The target is a bacterial ABM domain-containing protein: MIIVTGHAIARPDTEAKVEHLAVEHVLRSRAEPGCVSHEVSRDVLQPLRFVFVERWGDMATLQAHFRLEASRKFAHAIAGLCDASPQMAIYQADAIHTGG

The starting antibody Fv, with each chain numbered sequentially, is: VH: EVQLLESGGGLVQPGGSLRLSCAASGFTFSDYYMSWVRQAPGKGLEWVSSILQDGGYTYYADSVKGRFTISRDNSKNTLYLQMNSLRAEDTAVYYCARWGVSDDGTIAGLDVWGQGTTVTVSS VL: QAVLTQPASLSASPGASASLTCTLRSGLRVRYFVIYWYQQKPGSPPQYLLRYLSDSDKQQGSGVPSRFSGSKDASANAGILLISGLQSEDEADYYCMIVQRSKSVFGGGTKLTVL

The predicted pose of the binder on its target:
């Protein structure tokens, strides 16, 4: 399983637009069969900081998701609405099952 | 000529087993998510199972979970459905279907379907 | 409770419009789901028509006429398939589908009669 973490820090004047684009991207991504989960939250200590947590079946599936035009448009739009570049980290992980 | 061709259907007794195959041609099979969808006589569509490109994750309808196993062999361009502990309610036409990608790069729905293979579970 | 509910049948005249509904069960909100639509004629496998999330995020299947379109009715908690300019060839069964937690779920289908 592939876990993706990321965040984007909106400006006060772009906060609503960042939220709108993030919600649309999450809902679209959840409909992809390879998307196990996709979530966006606000950091309660930094309300302009949007945190993403994603789970994908494998790296090939995540790469296919990144190549989608809608995904690339989202990434470009979010970068233009934030002063600092959005951050992302990708991990290969297996769930630890304690007896099934 | 993108094509999917199901095989392996037939008559089987309750409690029996059957393996369905779906041969893919005309596209790069390993790039696509695949599903099995069934339709009982005179009834609607029911999603059965899905599998990701390299087979790392599989998903099942509650009605078949623990009895059916989806798999794929990308070197043979073939999708499989192993059906165990078959019941009368499993009687249906079983379709192999591909999750499409549109010209704009979005994930489309199930855009290519086979003609189906019939499974009849009867004593 | 069914996840998706469709009326069993609908009739409409040639040249008119038909509005096919796909209602999500209580506890789900149609705003949060991509709605997929399929057409099936007797003796044939289903054919993909379109998907709809929002007016800015929708996709028409290859070769599907523009008289087929998707929308949502939030007050009814429903996805909508609109078929305008109905033709006799549009007589078919229509299924909606969603993906929920990596599982696909079909509605029960609507038989559209054009008469």
């Amino acid at each position: 399983m592939i876990i993706v973490t990321g965040h984007a820090i909106a400006r006060p004047d772009t906060e609503a637009k960042v939220e709108h684009l993030a919600v649309e991207h999450v809902l679209r991504s959840r409909a992809e069969p390879g998307c196990v989960s996709h979530e966006v939250s606000r950091d309660v200590l930094q309300p302009l900081r949007f945190v993403f947590v994603e789970r994908w079946g494998d790296m090939a599936t995540l790469q296919a998701h990144f190549r989608l035009e809608a995904s690339r448009k989202f990434a470009h739009a979010i970068a233009g609405l934030c002063d600092a570049s959005p951050q992302m980290a990708i991990y290969q992980a297996d769930a630890i099952h304690t007896g099934g | 000529e993108v094509q999917l061709l199901e095989s392996g259907g037939g008559l089987v007794q309750p409690g029996g087993s059957l393996r369905l195959s779906c041969a893919a041609s005309g596209f790069t099979f390993s790039d696509y998510y695949m599903s099995w969808v069934r339709q009982a006589p005179g009834k609607g569509l029911e999603w059965v199972s899905s599998i990701l490109q390299d087979g790392g994750y599989t998903y099942y309808a509650d009605s078949v979970k623990g009895r059916f196993t989806i798999s794929r062999d990308n070197s043979k361009n073939t999708l499989y459905l192993q059906m165990n502990s078959l019941r009368a309610e499993d009687t249906a036409v079983y379709y192999c279907a591909r999750w499409g990608v549109s010209d704009d790069g979005t994930i489309a729905g199930l855009d290519v379907w086979g003609q189906g293979t019939t499974v009849t579970v009867s004593s | 409770q069914a996840v998706l509910t469709q009326p069993a049948s609908l009739s409409a005249s040639p040249g008119a419009s038909a509005s096919l509904t796909c209602t999500l069960r209580s506890g789900l909100r149609v705003r949060y789901f991509v709605i997929y639509w399929y057409q099936q004629k007797p003796g044939s496998p289903p054919q993909y028509l379109l998907r709809y999330l929002s007016d800015s995020d929708k996709q028409q299947g290859s070769g599907v006429p523009s008289r087929f379109s998707g929308s949502k009715d939030a007050s009814a908690n429903a996805g909508i398939l609109l078929i305008s300019g109905l033709q006799s060839e549009d007589e078919a069964d229509y299924y909606c589908m969603i993906v929920q937690r990596s599982k696909s779920v079909f509605g029960g289908g609507t038989k559209l009669t054009v008469l």

All structures and outcomes here are computed predictions, and none has been tested by experiment.

## Heavy-chain W99I + light-chain D57Y

In the starting design, the first baseline, heavy-chain W99 rests on target P33, while light-chain D57 forms a salt bridge with target R28 and sits near the like-charged E24. The double substitution leaves predicted stability about unchanged and is not kept. I99 still meets P33, and Y57 lies against R28. Losing a repulsion may offset losing the salt bridge.

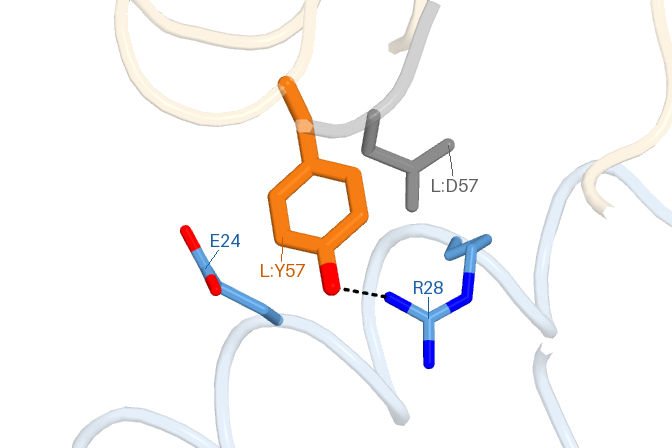
Light-chain D57Y, with the old side chain gray, the new one orange, and target E24 and R28 blue. Each close-up shows one of several predicted models, with close polar atoms joined by dashes; the text counts only contacts that most of the models share.

## Light-chain S102F

S102, in CDR-L3, hydrogen-bonds to the backbone of target C35. The calculation disfavors phenylalanine here. The mutant cannot be placed reliably, but a ring may be too bulky so near the target's main chain.

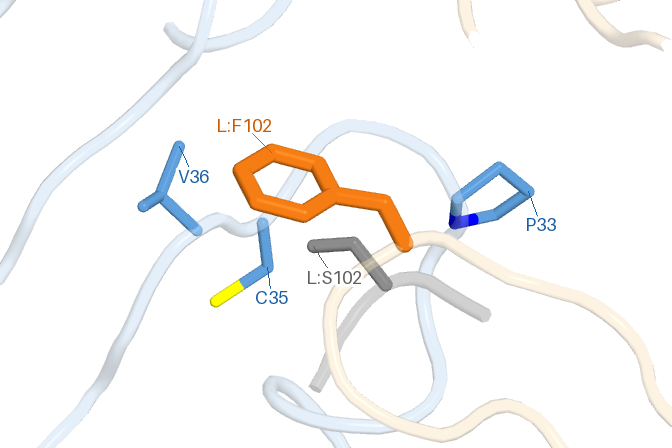
Light-chain S102F beside target P33, C35 and V36.

## Light-chain L53K

L53, in CDR-L2, lies against target L27 and R28. Lysine is predicted to destabilize the complex. Its contacts are uncertain, though it plausibly weakens a nonpolar contact while bringing positive charge close to R28.

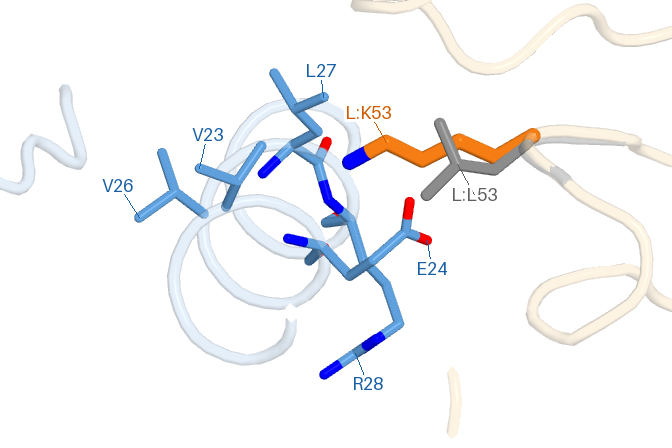
Light-chain L53K, overlaid on the baseline pose, near target E24, L27 and R28.

## Heavy-chain I107K + light-chain S102Y

Heavy-chain I107, in CDR-H3, contacts target E32 and L68, and light-chain S102 bonds to the target's C35 backbone. This pair is disfavored by the calculation, and no dependable pose emerges. Tyrosine may crowd the site as suggested for phenylalanine, but the lysine's share cannot be separated.

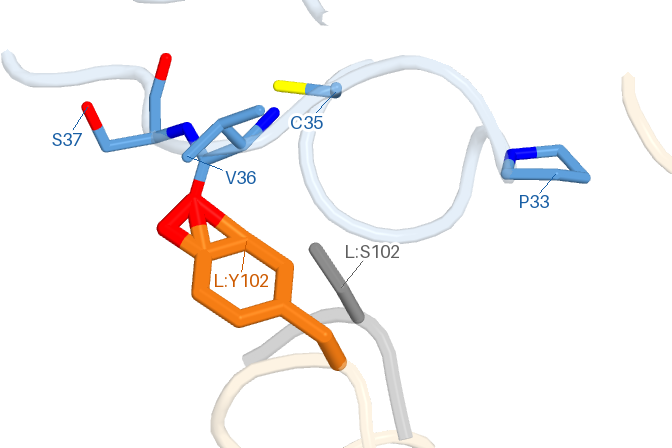
Light-chain S102Y with target P33, C35, V36 and S37.

## Light-chain S102A

This substitution removes the hydroxyl from the serine that bonds to target C35. It is predicted to stabilize the complex, and the mutant becomes the baseline. A102 only grazes target P33 and C35, so its contacts do not explain the gain. Taken with the aromatic substitutions, the result suggests that small size matters more here than the hydroxyl.

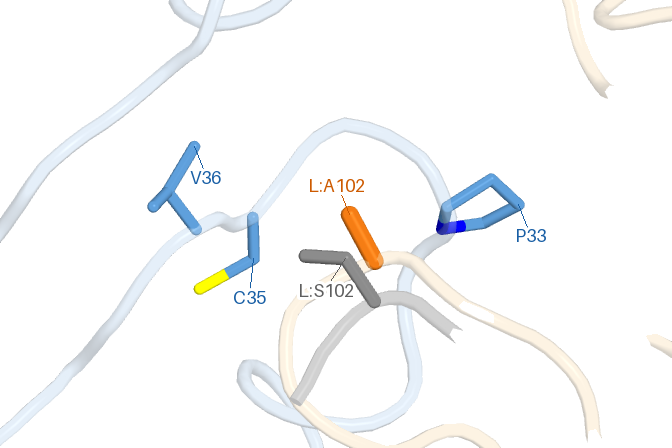
Light-chain S102A beside target P33, C35 and V36.

## Heavy-chain I107G + light-chain Y32R

Heavy-chain I107 touches target E32 and L68, while light-chain Y32, in CDR-L1, covers target L27. Together the substitutions are predicted to destabilize the complex greatly. The binding geometry is uncertain. Either change could cost nonpolar contact, since glycine has no side chain and arginine brings a charge toward a leucine.

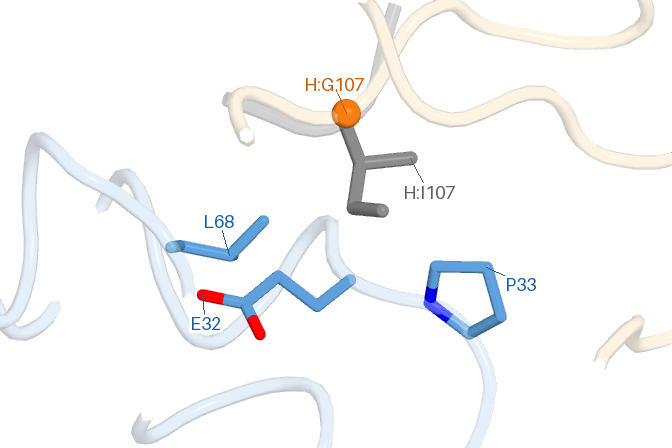
Heavy-chain I107G with target E32, P33 and L68.

## Heavy-chain Y33R + G56A

Y33, in CDR-H1, sits on target P33, and G56, in CDR-H2, brushes target D58. The calculation strongly disfavors this mutant and gives it no trustworthy placement. Aromatic rings pair well with proline, making the lost tyrosine a plausible cause, although alanine could also strain a loop that needs glycine.

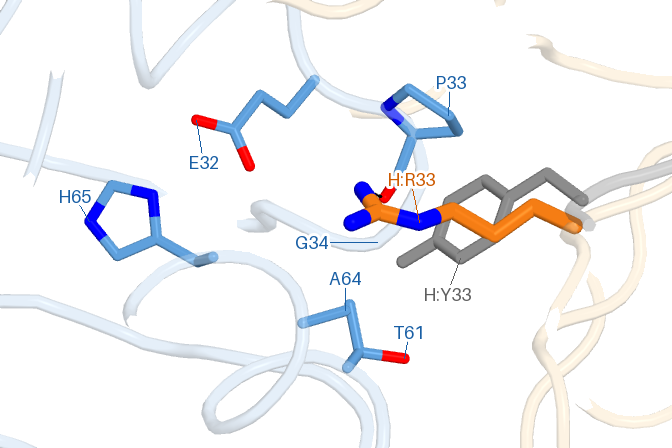
Heavy-chain Y33R near target P33, G34 and T61.

## Heavy-chain Y57L

Y57, in CDR-H2, hydrogen-bonds to the backbone of target M1 and lies over target G57. A large destabilization is predicted for leucine. The new contacts are unresolved; a branched aliphatic group may replace neither the flat ring's packing nor its polar contact.

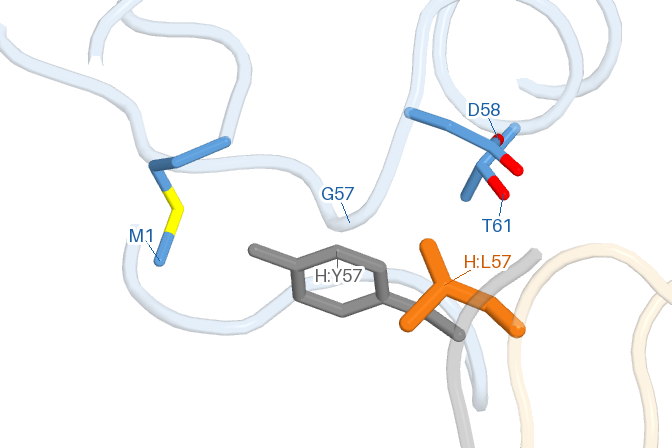
Heavy-chain Y57L with target M1, G57, D58 and T61.

## Light-chain S54V

In the current baseline, S54 of CDR-L2 makes only glancing contact with target E24. The calculation is essentially indifferent to valine, and serine stays. V54 is similarly peripheral, which suggests that this position contributes little.

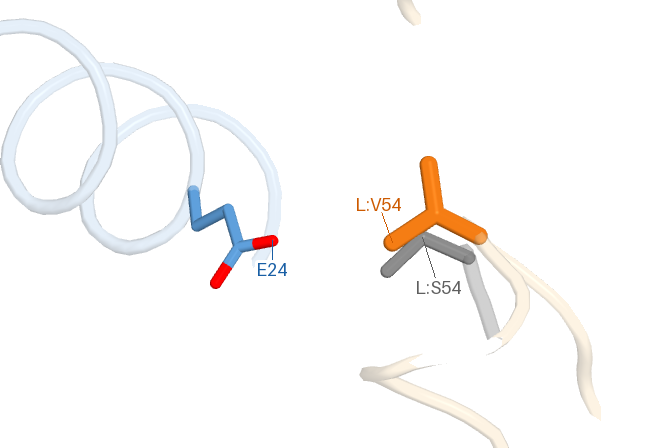
Light-chain S54V beside target E24.

## Heavy-chain D54Y + Y57F

D54 lies near the like-charged target D58, while Y57 bonds to target M1 and covers G57. Predicted stability hardly moves, and the baseline stands. Y54 now meets target A60, and F57 keeps the G57 contact without the hydrogen bond. The ring may matter more than its hydroxyl, unless D54Y masks a loss.

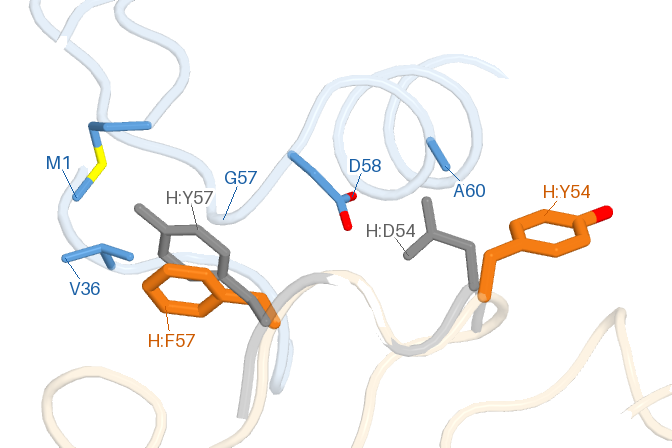
Heavy-chain D54Y + Y57F near target M1, G57, D58 and A60.

## Heavy-chain L52K

L52, in CDR-H2, nestles against target G34 and T61. Lysine is strongly disfavored by the calculation. No reliable pose results, but a long, charged side chain may be hard to bury here, even with target D58 nearby.

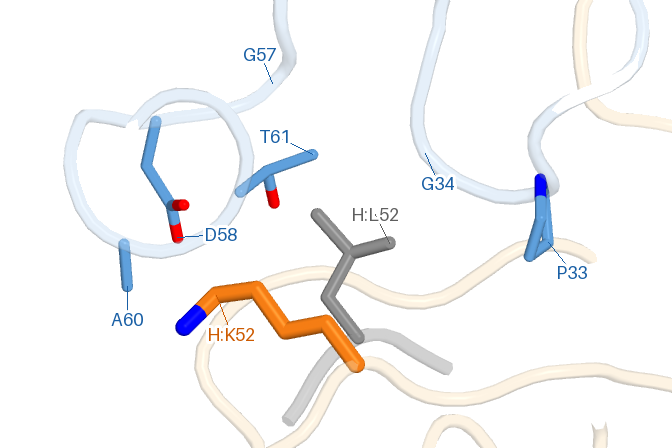
Heavy-chain L52K among target G34, D58 and T61.

## Light-chain V99I

V99, in CDR-L3, touches target A31. Enlarging it to isoleucine is predicted to destabilize the complex. I99 retains that contact, but light-chain L53 loses its contact with target R28. The added bulk may nudge the light chain out of position.

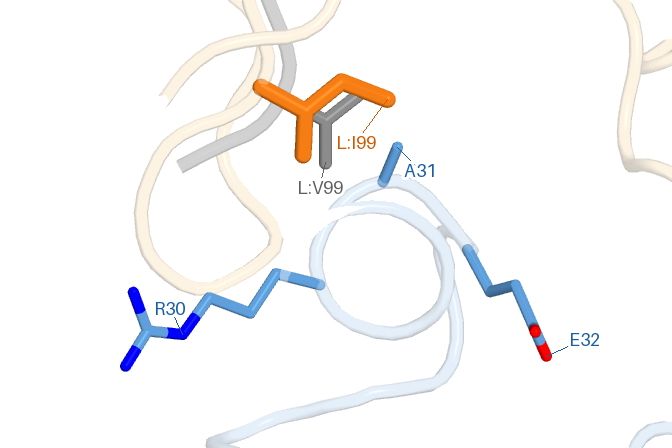
Light-chain V99I beside target R30, A31 and E32.

## Heavy-chain W99E + light-chain R101M

Heavy-chain W99, in CDR-H3, rests on target P33, and light-chain R101, in CDR-L3, skims target C35 and V36. The calculation disfavors the pair by a wide margin and leaves its geometry in doubt. Since isoleucine is tolerated at heavy-chain 99 in the first mutant, a charge against the proline is a likely problem, though R101M may contribute.

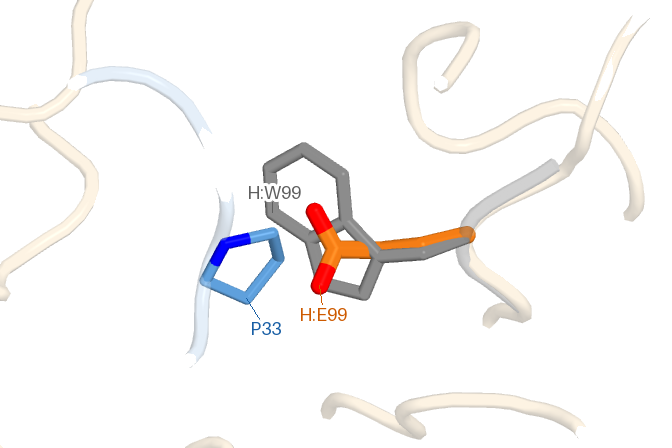
Heavy-chain W99E, overlaid on the baseline pose, with target P33.

## Heavy-chain L52S + I107Y

L52 contacts target G34 and T61, and I107 contacts target E32 and L68. This mutant is predicted to stabilize the complex greatly and becomes the baseline, retaining light-chain S102A.

S52 hydrogen-bonds to target D58, while Y107 spans target E32, P33 and L68. Nearby, heavy-chain Y57 gains contact with target G34 and a backbone hydrogen bond to D58, and heavy-chain Y59 bonds to the G34 backbone. The small serine may let CDR-H2 settle closer while the new ring covers more surface, but neither substitution can be credited alone.

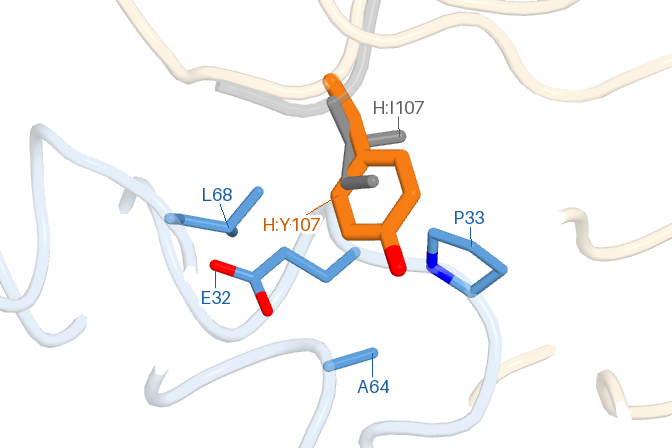
Heavy-chain I107Y with target E32, P33, A64 and L68.

## Heavy-chain Y57S

Y57 now lies against target G34, G57 and D58, with its backbone bonded to D58. Serine makes little predicted difference, so tyrosine is retained. S57 keeps the backbone bond and the G57 contact, adding hydrogen bonds to D58 and to the backbones of G57 and D58. Meanwhile, heavy-chain Y33 and Y59 lose their bonds to target T61 and G34, respectively. Polar contacts that leucine cannot offer may compensate for the ring, although the baseline also differs from that of Y57L.

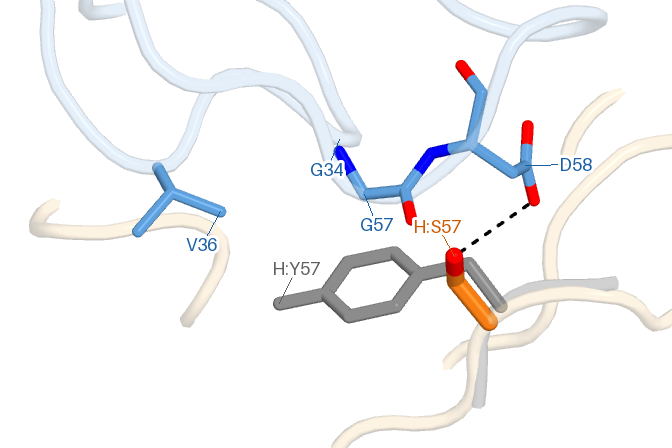
Heavy-chain Y57S with target G34, V36, G57 and D58.

## The resulting interface

The best design carries heavy-chain L52S + I107Y and light-chain S102A, and the calculation strongly favors it over the start: VH: EVQLLESGGGLVQPGGSLRLSCAASGFTFSDYYMSWVRQAPGKGLEWVSSISQDGGYTYYADSVKGRFTISRDNSKNTLYLQMNSLRAEDTAVYYCARWGVSDDGTYAGLDVWGQGTTVTVSS VL: QAVLTQPASLSASPGASASLTCTLRSGLRVRYFVIYWYQQKPGSPPQYLLRYLSDSDKQQGSGVPSRFSGSKDASANAGILLISGLQSEDEADYYCMIVQRAKSVFGGGTKLTVL

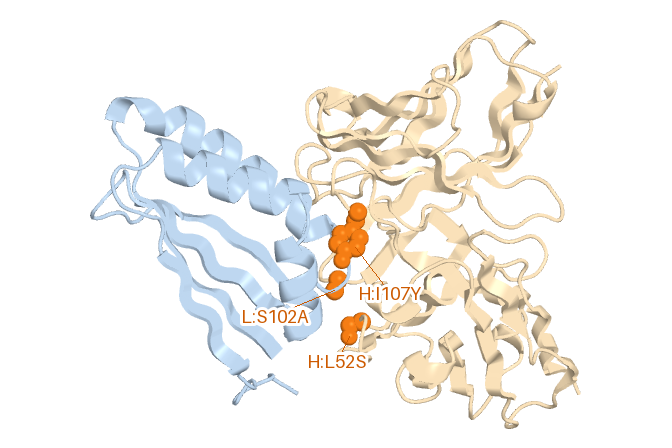
The whole final complex, with the target pale blue, the binder pale orange and side chains that differ from the start as orange spheres.

The predictions favor aromatic or nonpolar cover over target P33 and L68, supplied by heavy-chain Y33, W99, V101 and Y107. Toward target D58 they favor hydrogen bonding, with a small serine at heavy-chain 52, at least alongside Y107. Heavy-chain 57 accepts a ring or, in the final setting, serine.

On the light chain, the favored arrangement sets Y32 and L53 against target L27, and V34, Y36 and V99 around target A31. Light-chain 102 is best kept small, and in the final model its alanine pairs backbone to backbone with target C35.

The calculation argues against lysine at heavy-chain 52 or light-chain 53, leucine at heavy-chain 57, and added bulk at light-chain 99 or 102. Less directly, the double mutants warn against placing charged residues at the binder's contacts with target P33 and L68.